A tyrosine midway along a helix, with small nonpolar residues beside it, marked the binding site on the DUF721 domain-containing protein from Caldisericum exile. All structures and outcomes here were computed predictions, with no experimental check.

Target sequence: METIKRGIDDFFERRGLLKKIKGFYPVVKWGEIVGEQLARYTRPLKYQDETIFIGVSSPLFKRELERMKDDLIRMIKEKSGEDTPVKYLNFRLIPFGEEKIKAKKKLKNIVENVEVELDKTDYDWIDSLLLCFKGDDKLKESFRNVLIAYRIAEKKMEKLGYKRCAKCGALFKGRGKLCPVCEIEDKKR

Starting binder, 67 residues in four helices: DEEEEAFYEEFRREVRKAMPRLAELAVNSPEKLEKLSEQPKVQRAFRYLLATGYGNNFDAFRRLLRQ

The predicted pose of the binder on its target:
Amino acid sequence: METIKRGIDDFFERRGLLKKIKGFYPVVKWGEIVGEQLARYTRPLKYQDETIFIGVSSPLFKRELERMKDDLIRMIKEKSGEDTPVKYLNFRLIPFGEEKIKAKKKLKNIVENVEVELDKTDYDWIDSLLLCFKGDDKLKESFRNVLIAYRIAEKKMEKLGYKRCAKCGALFKGRGKLCPVCEIEDKKR
Amino acid sequence: DEEEEAFYEEFRREVRKAMPRLAELAVNSPEKLEKLSEQPKVQRAFRYLLATGYGNNFDAFRRLLRQ
């Protein structure tokens, strides 16, 4: 009974995940779906709960897109398939790119000046995770690059004084042995 | 938070480079994606890609990656 229930729960969790991935298709392929002109003034943000969230650069263009919702959903279905989980569009005004240029440049320079190298242990760990992607070489290579960038980021944080939480392993700065989240959970006894 | 995001900027960029292949499989070869997802580690990897590429929850999913 418990083994069968776990198998059923895993099946539904997996199908939910695959549906969510399919819902992300319009987010990832936005330019191909709507064309270069619309893509220039929009920025897909996320898929959540049957809804694609789209950032728009001006109020005037947002108003035009609101009028085009049914046409946009049809374009999404044409490219994603009629079984797409996408039902709704949500348009939000956002600024497109001038925001934190000075602050980000300063932090980026600090991080770029930290020198780190991955060692054999890092690559062994990465390779052990990649074994599960033997069914698609392109996805495998993409995920390898993700893991390399992840380990580089962690090593840079460690070199700049971040330490690992004794309970969960998350990198944090602080005096104690626990990250802020685990410290709060520990105090709730 | 802004400090942590500076460390993970390149990581997020690589995650977003991986998303096109995942999305392509979901639409064009769903049977292949379903077969890959039968492996629990692949399911976790897909969840990490979705949460990191277009989400903001790095800590929870970093912990899952270390399981």
């Amino acid at each position: 009974m418990e083994t069968i229930k776990r198998g059923i729960d895993d099946f539904f969790e997996r199908r939910g995940l695959l549906k969510k991935i399919k819902g992300f298709y319009p987010v990832v392929k936005w330019g191909e779906i709507v064309g270069e002109q619309l893509a220039r003034y929009t920025r897909p943000l996320k898929y959540q709960d049957e809804t694609i969230f789209i950032g728009v650069s001006s109020p005037l263009f947002k108003r035009e897109l609101e009028r085009m919702k049914d046409d946009l959903i049809r374009m999404i279905k044409e490219k994603s398939g009629e079984d797409t989980p996408v039902k709704y569009l949500n348009f939000r005004l956002i600024p497109f790119g001038e925001e934190k240029i000075k602050a980000k440049k300063k932090l980026k320079n600090i991080v770029e000046n930290v020198e780190v190298e991955l060692d054999k242990t890092d690559y062994d760990w990465i390779d052990s995770l990649l074994l599960c992607f033997k069914g698609d070489d392109k996805l495998k290579e993409s995920f390898r690059n993700v893991l390399i960038a992840y380990r580089i980021a962690e090593k840079k944080m460690e070199k700049l004084g971040y330490k690992r939480c004794a309970k969960c392993g998350a990198l944090f700065k602080g005096r104690g042995k626990l990250c802020p989240v685990c410290e709060i959970e520990d105090k709730k006894r | 938070d802004e400090e942590e995001e500076a460390f993970y900027e390149e990581f997020r960029r690589e995650v977003r480079k991986a998303m096109p292949r995942l999305a392509e499989l979901a639409v064009n070869s769903p049977e292949k994606l379903e077969k890959l997802s039968e492996q629990p580690k692949v399911q976790r990897a897909f969840r990490y890609l979705l949460a990191t590429g277009y989400g903001n929850n790095f800590d929870a999913f970093r912990r899952l990656l270390r399981q």

That tyrosine, target Tyr150, faced the binder's first and fourth helices. Each candidate carried swaps in the binder and was compared with the reference, the best design up to that point.

The first candidate combined Glu2→Asp, Val27→Phe and Val42→Ile. On the target, Glu2 had grazed Leu107, Val27 had met Tyr25 and Ser80, and Val42 had met Cys132 and Phe133. The set was expected to hurt. Both larger side chains kept their partners and Asp2 paired with target Lys104, but binder Glu34 lost its salt bridge to target Arg14, a possible cost.

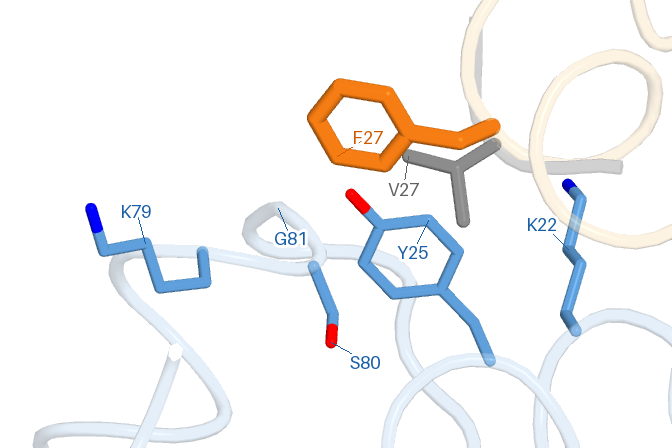
Val27→Phe near target Tyr25 and Ser80, with the old side chain gray, the new one orange and target residues blue. In every panel, a dashed line is a polar contact in that particular model; the discussion ignores those that don't recur across predictions.

Phe7→Tyr, Glu14→Lys and Glu24→Ala all fell in helix 1. Phe7 had nestled among target Val111, Lys156, Met157, Leu160 and Tyr162; Glu14 had lain against target Asn145, Val146 and Ala149; Glu24 had brushed target Tyr25. These swaps were expected to hurt badly. No reliable pose emerged, though a hydroxyl may have suited Phe7's largely greasy pocket poorly.

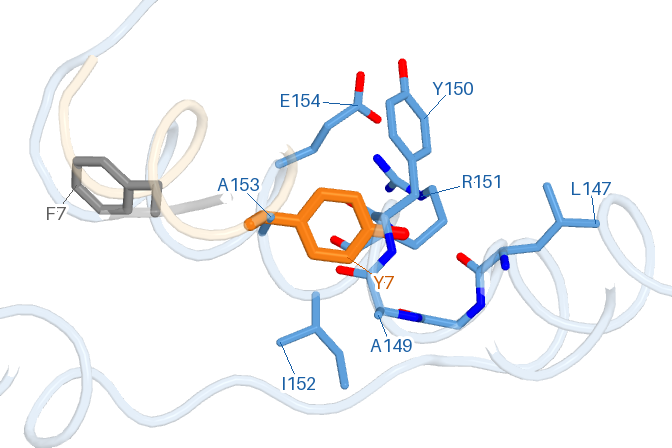
Phe7→Tyr, overlaid on the reference pose, near target Ala149, Tyr150 and Ala153.

Arg21→Leu and Leu49→His replaced a salt-bridge partner of target Asp136 and a helix 3 contact with target Phe143. The pair was expected to hurt greatly. Leu21 still touched target Lys138 and Leu139 but could not form the bridge, and His49 found no steady partner. Either loss could have mattered.

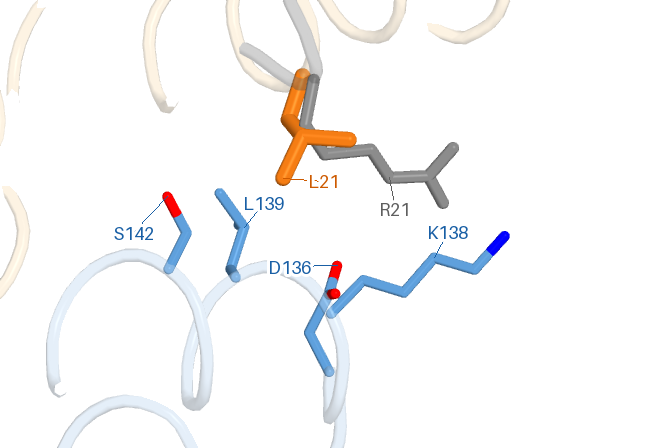
Arg21→Leu beside target Asp136, Lys138 and Leu139.

Next came Met19→Leu, Glu38→Ser and Gln39→Phe. On the target, Met19 had covered Phe24 and Val28, Glu38 had skimmed Arg14, and Gln39 had hydrogen-bonded to the Cys132 backbone. Little change was expected, and the reference stayed. All three replacements made only glancing contact, suggesting that the original interactions were dispensable.

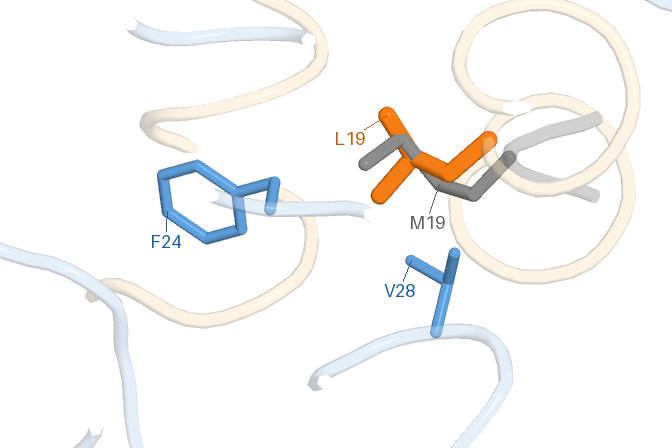
Met19→Leu beside target Phe24 and Val28.

Tyr8→Met, Leu25→Asn and Gln43→Phe followed. Tyr8 had rested on target Tyr150, Ala153 and Met157, Leu25 had grazed target Asp136 and Leu139, and Gln43 had met target Arg14 and Leu17. This candidate was expected to hurt severely. It could not be placed with confidence, so losing the Tyr8 ring was only one possible cause.

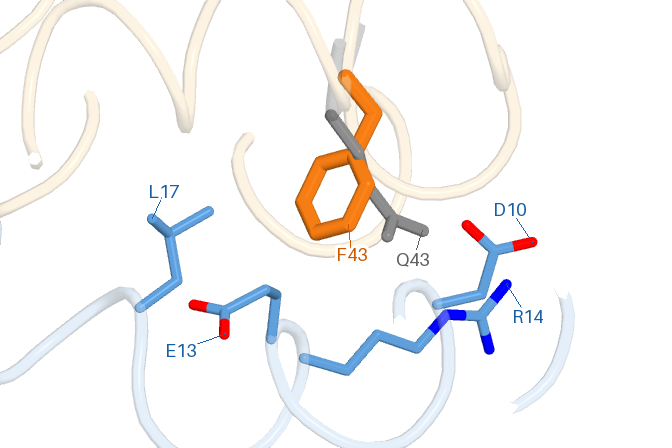
Gln43→Phe near target Arg14 and Leu17.

Leu49→Tyr alone changed the side chain lying against target Phe143. It was expected to hurt. Tyr49 kept that contact and added a hydrogen bond to the same residue's backbone, so its contacts did not explain the result. Together with the histidine variant, it hinted that polar rings fitted here less well than leucine.

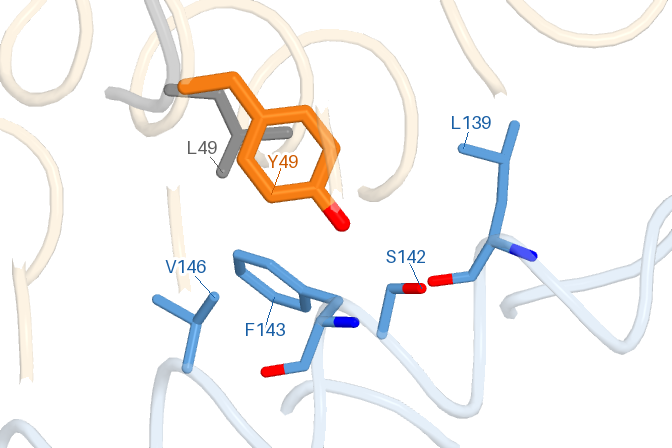
Leu49→Tyr near target Phe143 and Val146.

Lys41→Arg exchanged one positive side chain for another against target Cys132. It was expected neither to help nor to hurt, and was not kept. Arg41 made the same contact, consistent with their similar chemistry.

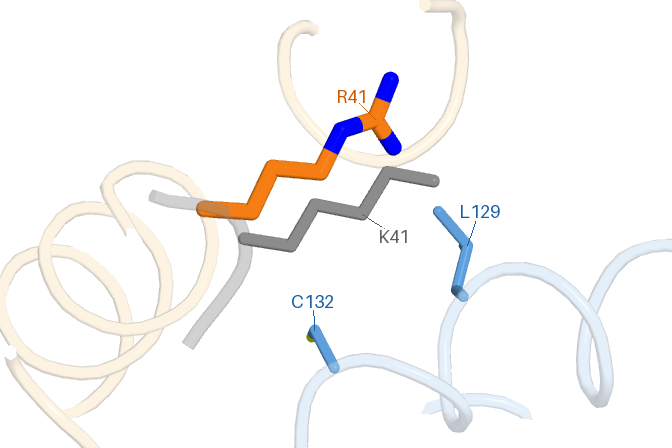
Lys41→Arg beside target Leu129 and Cys132.

Glu14→Gln removed a charge lying against target Asn145, Val146 and Ala149. This swap was expected to help, and the candidate became the reference. Gln14 kept all three partners, and binder Leu25 gained contact with target Asp136. A neutral amide was probably easier to shield from water on this uncharged patch.

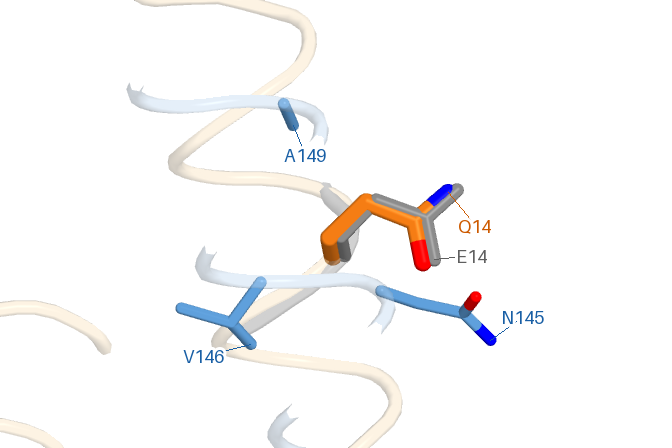
Glu14→Gln against target Asn145, Val146 and Ala149.

Ala26→Lys, Tyr54→Leu and Arg66→Glu spanned three helices. On the target, Ala26 had touched Ile21 and Lys22, Tyr54 had touched Phe24 and Val27, and Arg66 had bridged to Glu154 near Arg151 and Arg164. The combination was expected to hurt badly and yielded no trustworthy pose. Crowding at position 26 or charge reversal at 66 might have contributed.

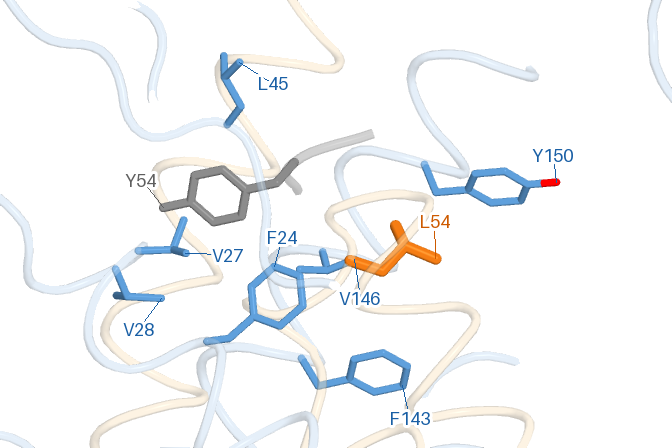
Tyr54→Leu, overlaid on the reference pose, near target Phe24, Val27 and Val28.

Another candidate joined Pro20→Glu, Val42→Leu and Tyr54→Asn. Pro20 had touched target Val28, Val42 the target's Cys132 and Phe133, and Tyr54 its Phe24 and Val27. Together they were expected to help, and all three entered the reference. Glu20 formed a salt bridge with target Lys29, despite nearby target Glu32, and Leu42 kept the valine's partners. Asn54 touched target Phe24 and Lys46, while it and binder Arg16 hydrogen-bonded to the target backbone at Tyr47 and Leu45, respectively. These polar links, or removing a proline from helix 1, could have explained the gain.

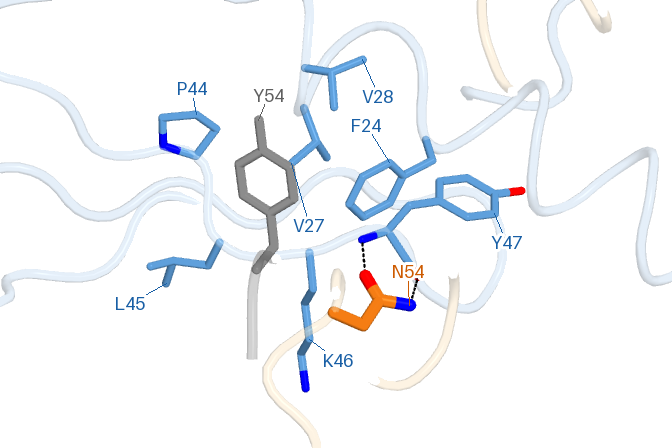
Tyr54→Asn near target Phe24, Lys46 and Tyr47.

Gln14→Glu and Asn54→Tyr restored two starting residues, where Gln14 had faced the target's Val146 patch and Asn54 its Tyr47 strand. The expected effect was neutral, leaving the reference in place. Glu14 held the same partners, and Tyr54 covered target Phe24, Val27 and Val28. Neither amide seemed essential in this background, although opposing effects could have cancelled.

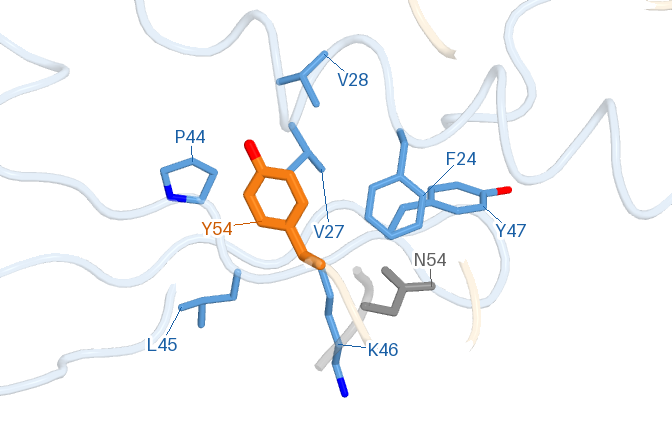
Asn54→Tyr near target Phe24, Val27 and Val28.

Glu2→Asp and Glu4→Thr accompanied Leu50→Lys. The glutamates had only skimmed the target, whereas Leu50 had pressed against its Lys20 and Phe24. The trio was expected to hurt considerably. Asp2 had no stable contact, Thr4 met target Met157 and Tyr162, and Lys50 retained only target Lys20. Trading nonpolar contact with a ring for a charge beside another lysine was a plausible cause.

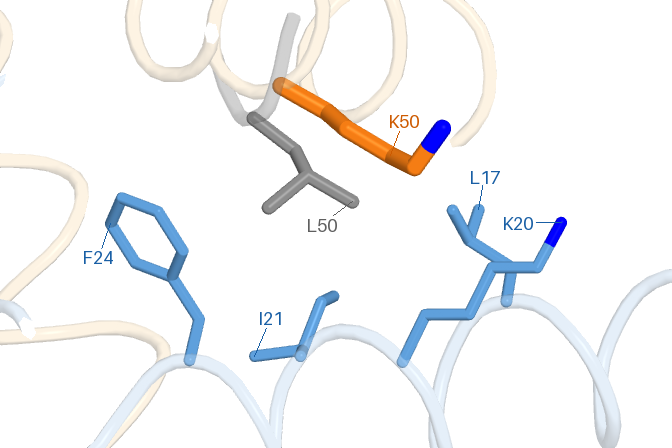
Leu50→Lys beside target Lys20 and Phe24.

Glu2→Gln, Ala18→Gly and Lys32→Glu came together. On the target, Glu2 had brushed Leu107, Ala18 had touched Ser142, and Lys32 had bonded to the Gly135 backbone and paired with Asp136. The swaps were expected to hurt. Gln2 and Gly18 made little or no contact, and Glu32 faced the like charge of target Asp136. Repulsion was a likely cost, and glycine may also have loosened helix 1.

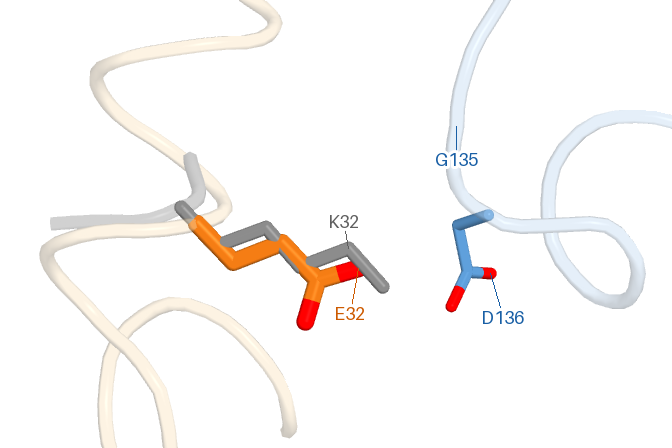
Lys32→Glu beside target Gly135 and Asp136.

Leu22→Ile moved the branch point of a side chain touching target Leu139. No real difference was expected, and leucine stayed. Ile22 also reached target Ile21, but that extra nonpolar contact apparently added little.

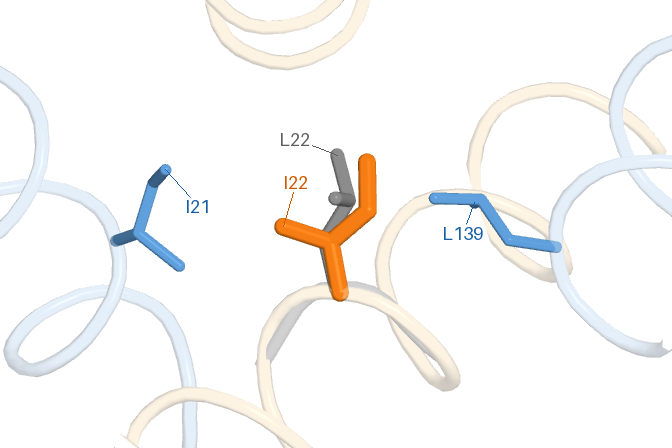
Leu22→Ile near target Ile21 and Leu139.

Glu3→Trp and Leu42→Phe introduced two aromatic residues. Glu3 had touched target Leu107 and hydrogen-bonded to target Tyr162; Leu42 had lain on target Cys132 and Phe133. This pairing was expected to hurt severely. Trp3 spread across target Leu107, Ile110 and Val111, Phe42 shifted to target Phe133 and Leu139, and binder Arg16 lost its bond to the target strand. The added bulk may have disturbed the wider fit.

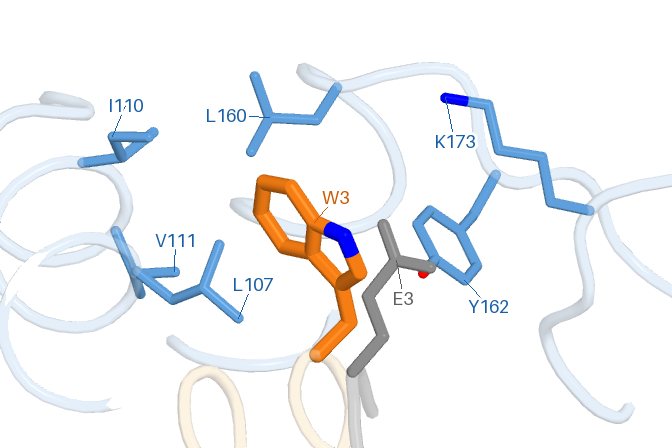
Glu3→Trp near target Leu107, Ile110 and Val111.

Glu3→Leu and Tyr48→Ala replaced the same partner of target Leu107 and Tyr162, plus a helix 3 tyrosine with no lasting target contact. The pair was expected to help and was carried into the reference. Leu3 kept target Leu107 without the hydrogen bond, Ala48 stayed clear, and binder Arg62 gained a hydrogen bond to target Tyr150 and contact with target Ala170. Leucine may have suited its nonpolar neighbour, or alanine may have steadied its helix.

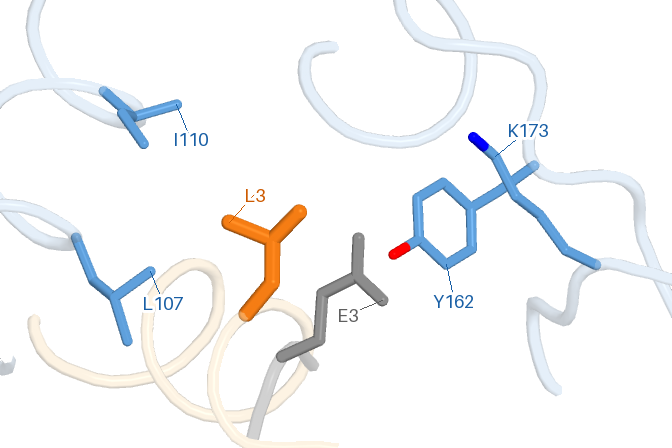
Glu3→Leu near target Leu107 and Tyr162.

Glu2→Lys, Phe7→Asp and Arg62→Tyr altered both ends of the binder. Glu2 had grazed target Leu107, Phe7 had filled the target's Val111 and Met157 pocket, and Arg62 had engaged target Tyr150 and Ala170. These changes were expected to hurt. Lys2 had no steady partner, Asp7 touched only target Lys108, and Tyr62 met target Tyr150, Arg164 and Gly169. Emptying the pocket probably outweighed the new contacts.

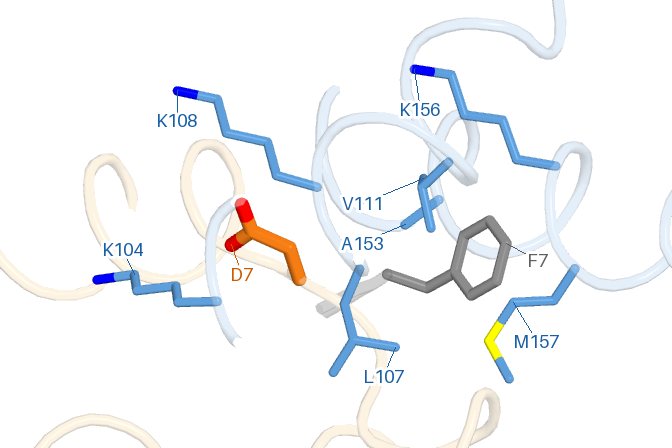
Phe7→Asp near target Lys108, Val111 and Met157.

The best design carried Glu3→Leu, Glu14→Gln, Pro20→Glu, Val42→Leu, Tyr48→Ala and Tyr54→Asn. Together these swaps were expected to help greatly relative to the start, and the interface was predicted with confidence.

Final sequence: DELEEAFYEEFRRQVRKAMERLAELAVNSPEKLEKLSEQPKLQRAFRALLATGNGNNFDAFRRLLRQ

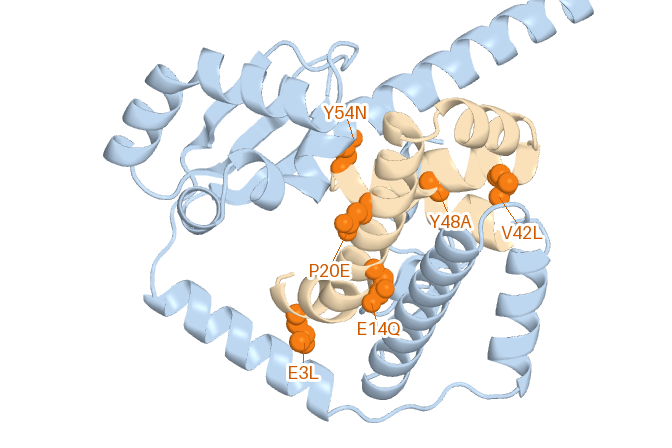
The final complex, with the target pale blue, the binder pale orange and side chains that differ from the start as orange spheres.

The predictions favored a binder with aromatic Phe7, Tyr8 and Phe11 along the target's Tyr150 helix, and leucines at 49 and 50 against target Phe143 and Phe24. Around that nonpolar core, they favored positive residues at binder positions 21 and 32 for target Asp136, and neutral Gln14, the only gain isolated by a single swap. Leu3, Glu20, Leu42, Ala48 and Asn54 were favored as parts of groups, while binder positions 22 and 41 tolerated close substitutes. The predictions disfavored polar rings at 49 and, on the weaker evidence of combined swaps, polar replacements at 7 or 50, a negative charge at 32, and large aromatics at 3 and 42 together.